The target is the cyanophage baseplate Pam3 plug gp18 domain-containing protein, from Dibbivirus.

Target sequence: MIFFELEPGLTDQTIHETLDGVPVTLRFIWNERFQYWTMSIYDRQQAPIIVGIKLVRDYKLIGRYNLSELAGDFVFYRVSGGSEEATADSLGNDFELVYLSKEEADVI

Starting nanobody, numbered sequentially along the chain: QVQLQESGGGLVQPGGSLRLSCAASGSTFIIVLEGWYRQPPGKQREWVATINHRGRLTYADSVKGRFAISRDNAKNTVYLQMNDLKPEDTAVYYCNAEQILRSSWGQGTQVTVSS

Structure prediction before any mutation:
């Protein structure tokens, strides 16, 4: 299980991670028009695995797509505060992302 | 499924203190957030304080500086130290634990702040 360290206050940020031995680039963009976060996943060569996933809270985000590159899943969740939804400023403070291995995702 | 048991509620005069406890038992697989909510008489349940798996503490504005949340990992217990209590703090206080995609609640403990 991997808890990502995202910088609060950045409306566009990119991190590099290794998920179950698979190196990926994750890019997080705030959609100002519709008021939500998106995540895009790129492989080691910076080719898109999947682009523009909406970060819906309390939901397995990628399992439905059956991606061959990633066996696990992501959950976006509130870790502090009483706000119902994430804002442009709350990614990495009040709301966080976790990556679950396939085994972990299967037990939840 | 984690099971939660609150204790420490009671009647206290304004300006007094109480310490609430929330003991967790059963499956404790990955708890990412623990906290306290309260339901004042005739009102909706409202958030009070949370502590996450990184040890980050957050508080509602109405309780900042008066309440302190803490956790004892060895006892699987979360505490809410409530100081300088006011009549508006009167409520049933609920403990909450969030596992990934699972939410558990205690039965509640009554706190009454009255002369």

All structures here, and all judgments of whether binding rises, falls or holds, are computed rather than measured.

Q: The binder's Ile30 rests on the target's Met1, and its Arg102 grazes Val107. Would an I30G, R102K variant be preferred over the starting design?

A: No, predicted binding is about the same, and the starting design remains the current lead. Gly30 only brushes Met1, while Lys102 keeps the charge and the glancing contact. Neither original side chain seems essential at this stage.

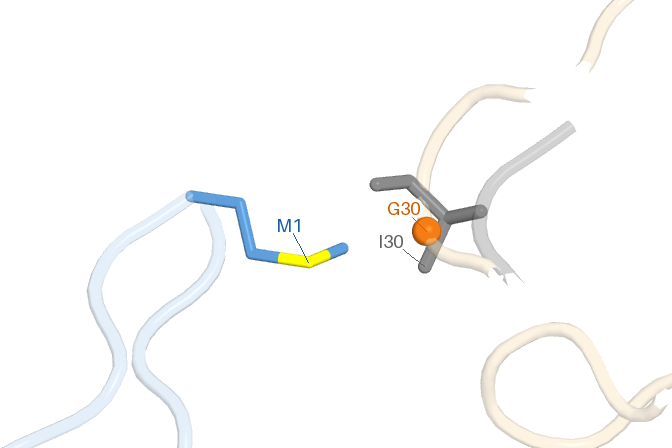
I30G beside the target's Met1, with the old side chain gray, the new one orange and target residues blue. These views use one predicted model apiece and draw its polar contacts as dashes; the text goes by what most predictions agree on, which may be fewer bonds.

Q: The binder's Phe29 lies against the target's Val107, and Ile100 in CDR3 against Val75, Tyr77, Val98 and Ile108. Do F29Y and I100F strengthen or weaken the complex?

A: They strengthen it greatly in the prediction, and both carry forward. Tyr29 adds contact with Ile108, while Phe100 gives up Ile108 but reaches Met1 and Phe3. The larger ring plausibly fills this hydrophobic patch better, although the paired edits share the credit.

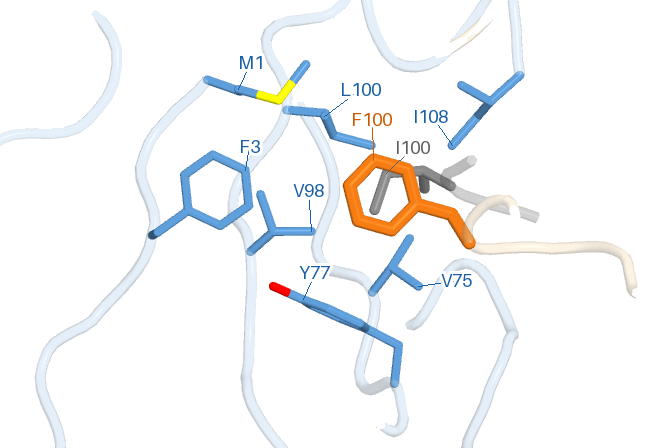
I100F among the target's Met1, Phe3, Val75, Tyr77 and Val98.

Q: The binder's Leu33 touches the target's Arg78 and Val79, and Asn52 hydrogen-bonds to the Val79 backbone. Does an L33H, N52D variant weaken or strengthen the association?

A: It is predicted to weaken it sharply. His33 finds the Arg78 backbone, but Asp52 loses its hydrogen bond and the pose shifts. Asp52 also sits near the target's Glu96, so repulsion between like charges may contribute.

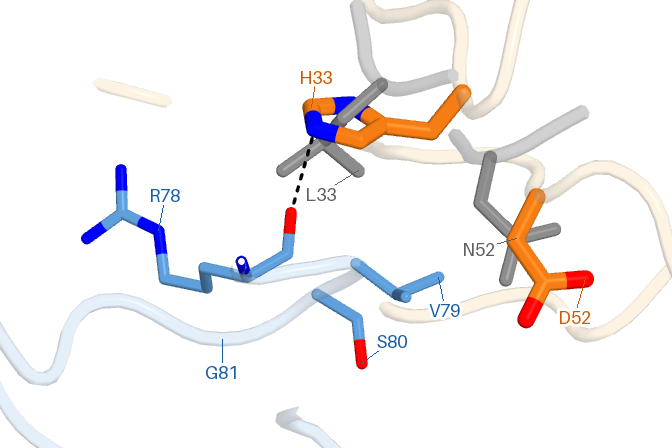
L33H and N52D near the target's Arg78, Val79, Ser80 and Gly81.

Q: The binder's Tyr29 contacts the target's Val107 and Ile108, and Thr58 hydrogen-bonds to Ser80. What happens to binding with Y29F and T58V?

A: Predicted binding improves, making this the current lead. Phe29 adds Met1 to its contacts, and the binder's His53 gains a hydrogen bond to the target's Glu96. Val58 hardly reaches Ser80, so that hydrogen bond appears dispensable.

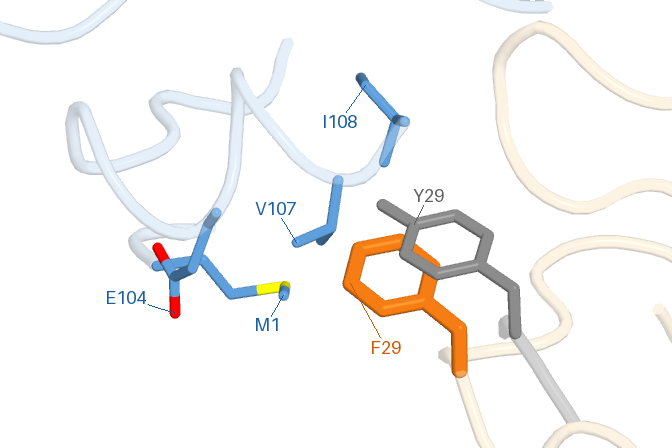
Y29F beside the target's Met1, Val107 and Ile108.

Q: The binder's Phe29 now touches the target's Met1, Val107 and Ile108, while Leu33 lies along Arg78, Val79 and Ser80. Would an F29Y, L33H variant be preferred over the current lead?

A: No, the current lead is predicted to bind far better. Tyr29 keeps only Val107. His33 again bonds to the Arg78 backbone, but the binder's Tyr37 and Thr50 lose their hydrogen bonds to Arg78 and Gly81. Since an earlier lead accommodated Tyr29, histidine is the likelier problem.

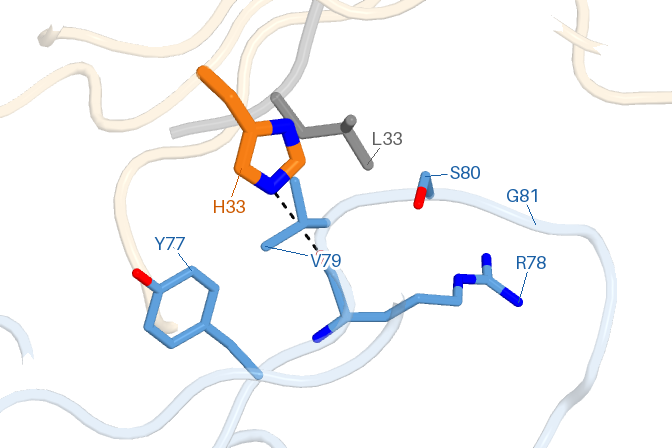
L33H beside the target's Tyr77, Arg78 and Val79.

Q: The binder's Asn52 leans on the target's Val79, and Phe100 spans the patch around Phe3, Val75 and Tyr77. Do N52D and F100A strengthen or weaken the complex?

A: They weaken it greatly in the model. Ala100 reaches only Val75, and Asp52 again lies close to Glu96. Lost hydrophobic contact and charge repulsion could both be responsible.

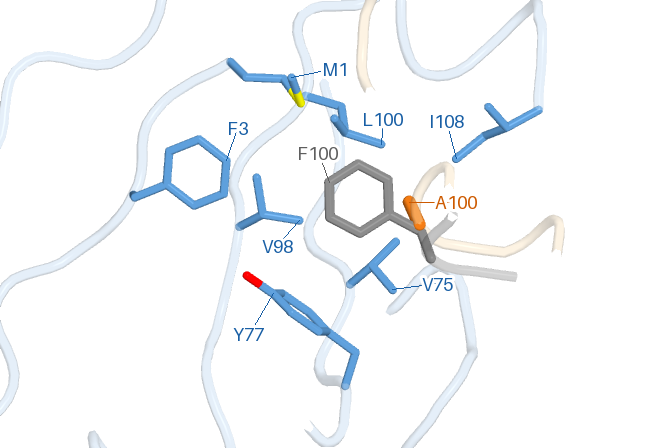
F100A among the target's Met1, Phe3, Val75, Tyr77 and Val98.

Q: In CDR2, Arg54 forms salt bridges with the target's Glu5 and Glu96 and bonds to the Phe4 backbone. Its neighbor Arg56 engages the target's Asn93 and Asp94. Does an R54M, R56M variant weaken or strengthen the association?

A: It is predicted to weaken it severely, and no reliable bound arrangement emerges. Methionine is long but uncharged, so this acidic surface probably needs at least one of the arginines.

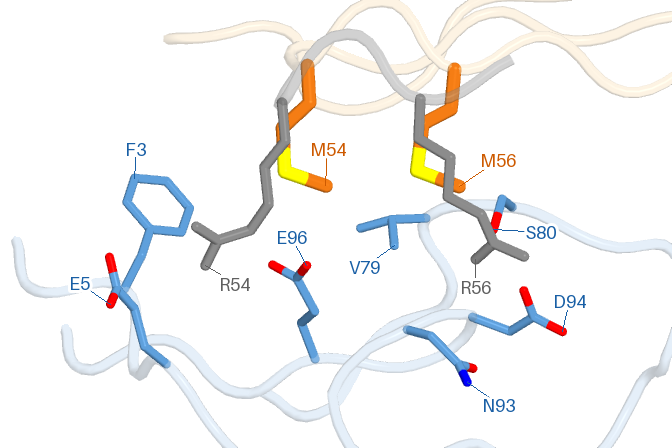
R54M and R56M near the target's Glu5, Asn93, Asp94 and Glu96.

Q: The binder's Asn52 touches the target's Val79, while His53 rests on Phe3 and hydrogen-bonds to Tyr77 and Glu96. What happens to binding with N52V and H53Y?

A: Predicted binding deteriorates badly. Val52 and Tyr53 keep the packing, but the histidine's hydrogen bonds disappear. This spot seems to need well-placed polar groups as well as surface contact.

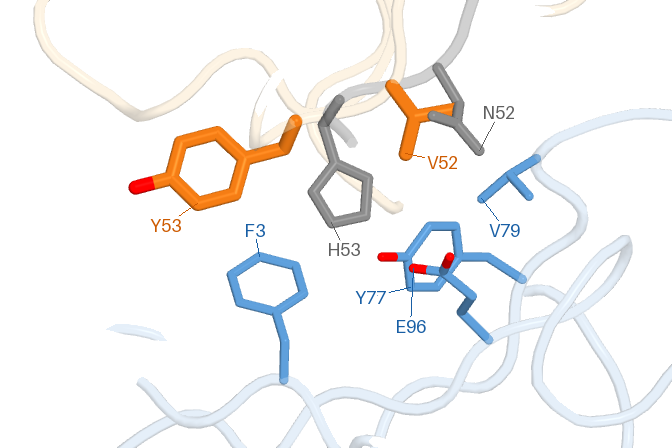
N52V and H53Y near the target's Phe3, Tyr77, Val79 and Glu96.

Q: The binder's Phe29 sits against the target's Met1, Val107 and Ile108, and Arg56 pairs with Asn93 and Asp94. Would an F29L, R56G variant be preferred over the current lead?

A: Yes, it is predicted to bind better and becomes the current lead. Leu29 touches only Ile108, and Gly56 makes no lasting contact, so the contacts do not explain the gain. Arg56 is dispensable here, which suggests that losing Arg54 mattered more in the double methionine variant.

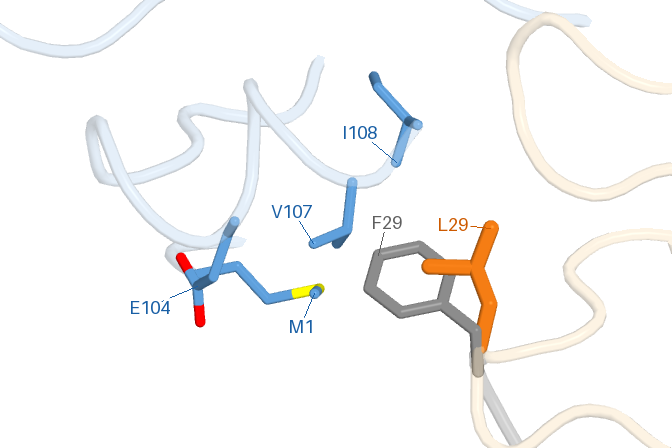
F29L beside the target's Met1, Val107 and Ile108.

Q: The binder's Phe100 covers the hydrophobic patch, while Arg102 now bonds to the target's Val107 backbone and rests on Ile108. Do F100L and R102S strengthen or weaken the complex?

A: They weaken it greatly in the prediction. The new leucine touches the target's own Leu100 but loses Met1 and Phe3, and Ser102 has no stable contact. Serine is probably too short to replace arginine, though either edit could contribute.

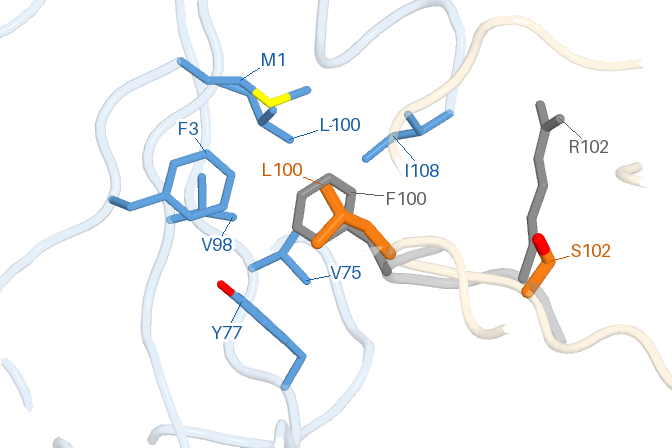
F100L and R102S near the target's Met1, Phe3, Tyr77 and Ile108.

Q: The binder's Leu101 contacts the target's Asp58, Lys60, Val75 and Ile108, and Arg102 holds the Val107 backbone. Does an L101F, R102L variant weaken or strengthen the association?

A: The modelled association is far weaker. Phe101 adds the target's Tyr59, but Leu102 only skims Val107 and its side chain cannot hydrogen-bond. The extra aromatic contact apparently does not make up for what is lost.

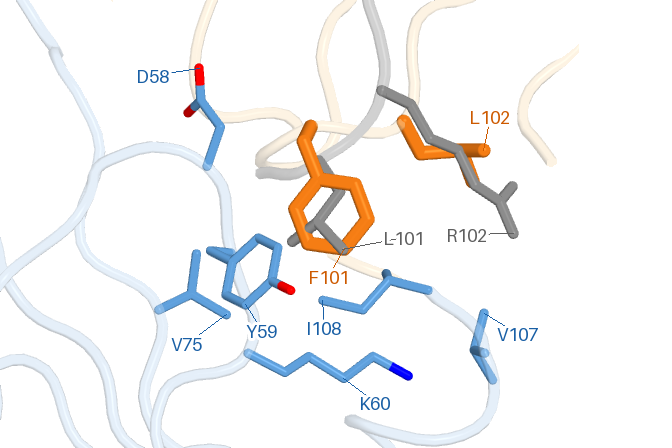
L101F and R102L near the target's Asp58, Tyr59, Lys60, Val107 and Ile108.

Q: In CDR1, Val32 sits on the target's Tyr77, and Leu33 runs along Arg78 to Ser80. What happens to binding with V32E and L33P?

A: Predicted binding deteriorates drastically, with no dependable pose. Glutamate brings charge to a nonpolar contact, and proline constrains the backbone, so either could disrupt the fit.

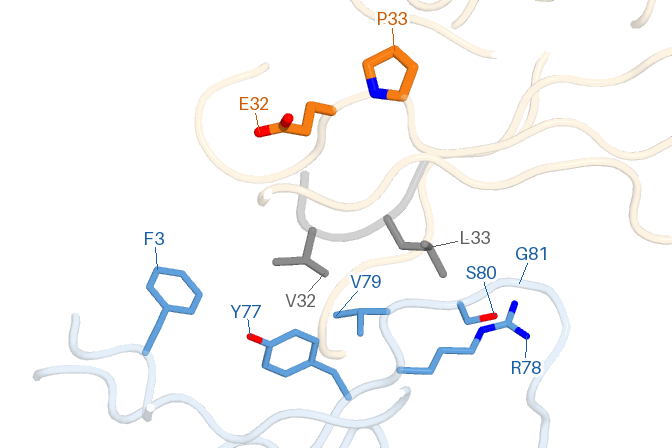
V32E and L33P, laid onto the earlier design's pose, near the target's Tyr77, Arg78 and Val79.

Q: The binder's Leu29 touches the target's Ile108, and Leu33 contacts Arg78, Val79 and Ser80. Would an L29I, L33Y variant be preferred over the current lead?

A: No, the current lead is predicted to bind far better. Ile29 adds Glu104 and Val107, but Tyr33 scarcely meets Arg78, and the framework's Trp47 leaves the target's Gly81 and Gly82. Like histidine, tyrosine may fit poorly where leucine lets the surfaces close together.

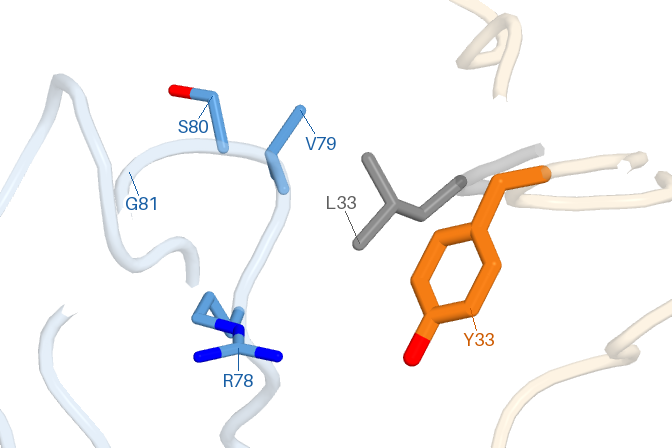
L33Y beside the target's Arg78, Val79, Ser80 and Gly81.

Q: The binder's Asn52 bonds to the target's Val79 backbone, and Phe100 reaches across to Met1 and Phe3. Do N52D and F100L strengthen or weaken the complex?

A: They weaken it greatly in the model. The leucine falls short of Met1 and Phe3, while Asp52 loses the hydrogen bond and faces Glu96. Every Asp52 variant so far has fared badly, consistent with repulsion, though always with another edit present.

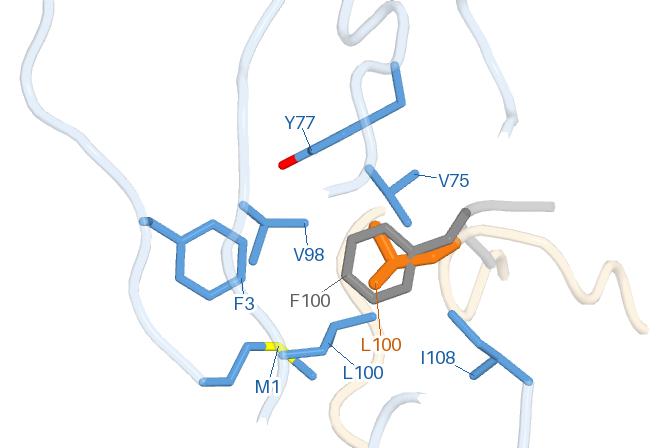
F100L among the target's Met1, Phe3, Val75, Tyr77 and Leu100.

Q: The binder's Val58 grazes the target's Ser80, and Phe100 occupies the patch around Tyr77. Does a V58T, F100P variant weaken or strengthen the association?

A: It is predicted to weaken it severely, leaving no trustworthy pose. Earlier leads carried Thr58, so proline is the stronger suspect: it removes the aromatic ring and may distort CDR3.

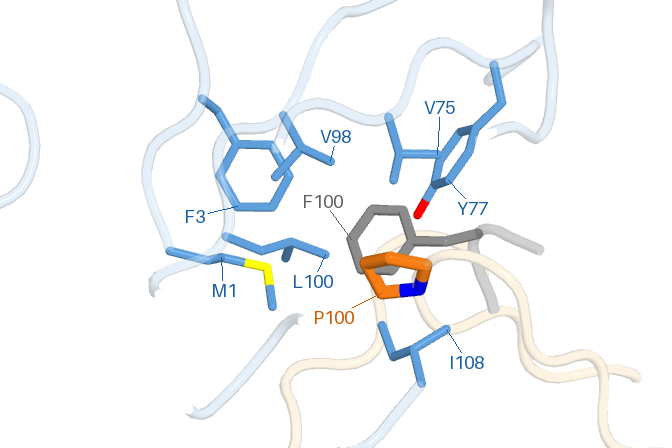
F100P near the target's Phe3, Val75, Tyr77 and Val98.

Q: The binder's Val32 contacts the target's Tyr77, and Arg102 engages Val107 and Ile108. What happens to binding with V32Y and R102I?

A: Predicted binding deteriorates sharply. Tyr32 still meets Tyr77 and Ile102 still meets Ile108, but the bond to Val107 is gone and the binder's Leu33 loses Arg78, Val79 and Ser80. The bulky tyrosine may push its neighbor away.

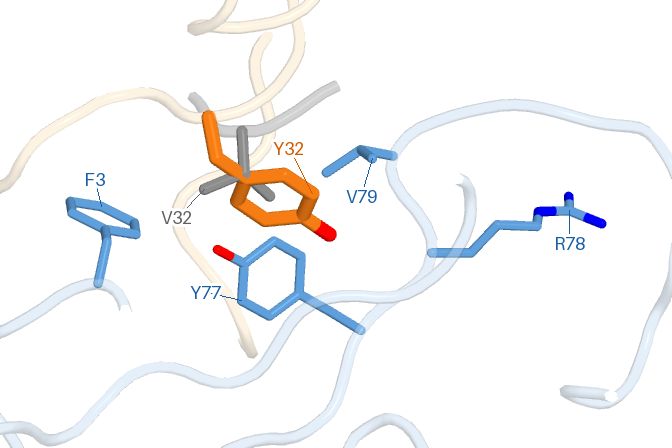
V32Y beside the target's Phe3, Tyr77, Arg78 and Val79.

Q: The binder's Leu29 rests on the target's Ile108, and Phe100 on Met1, Phe3 and the rest of the patch. Would an L29F, F100L variant be preferred over the current lead?

A: No, predicted binding is about equal, so the current lead stays. The leucine at 100 loses Met1, Phe3 and Ile108, but Phe29 picks up Met1 and Val107 while retaining Ile108. The two positions may compensate for each other, and F100L alone need not explain the earlier setbacks.

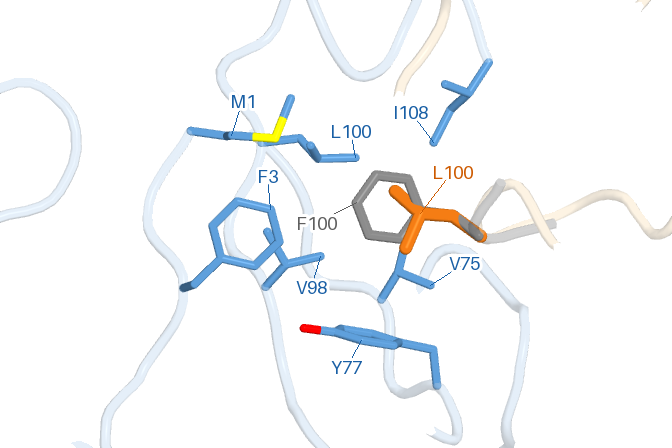
F100L among the target's Met1, Phe3, Val75, Tyr77 and Val98.

The best design carries F29L, R56G, T58V and I100F. It is predicted to bind far better than the starting nanobody, with a confidently modelled interface.

Final sequence: QVQLQESGGGLVQPGGSLRLSCAASGSTLIIVLEGWYRQPPGKQREWVATINHRGGLVYADSVKGRFAISRDNAKNTVYLQMNDLKPEDTAVYYCNAEQFLRSSWGQGTQVTVSS

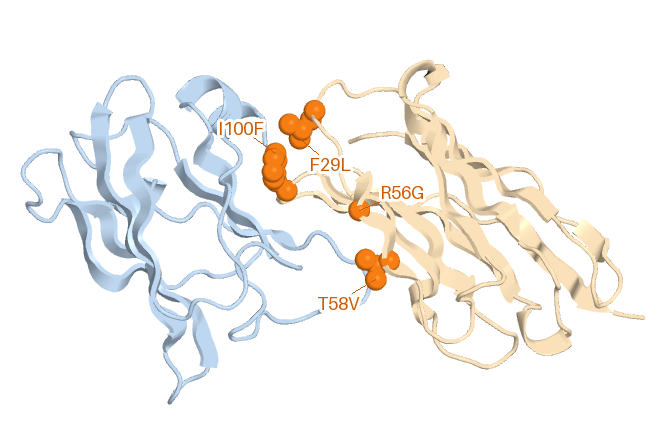
The final complex, with the target pale blue, the binder pale orange and the side chains that differ from the start as orange spheres.

The predictions favor a binder that covers the target's hydrophobic patch around Phe3, Val75, Tyr77 and Val98 with a large nonpolar side chain at position 100. Phenylalanine serves well, and leucine held level only alongside Phe29. The binder's Leu101 and Arg102 secure the adjoining Val107 and Ile108 region, with arginine supplying a hydrogen bond.

Along the target's Tyr77 to Gly82, the predictions favor compact aliphatic residues at binder positions 32 and 33, supported by Tyr37, Trp47 and Thr50. Nearby, they favor neutral Asn52, hydrogen-bonding His53 and positive Arg54 facing the target's Glu5 and Glu96. Positions 29, 56 and 58 are more forgiving.

The edits to avoid, all tested in pairs, are negative charge at 32 or 52, rings at 32 or 33, alanine or proline at 100, and uncharged replacements for Arg54 or Arg102.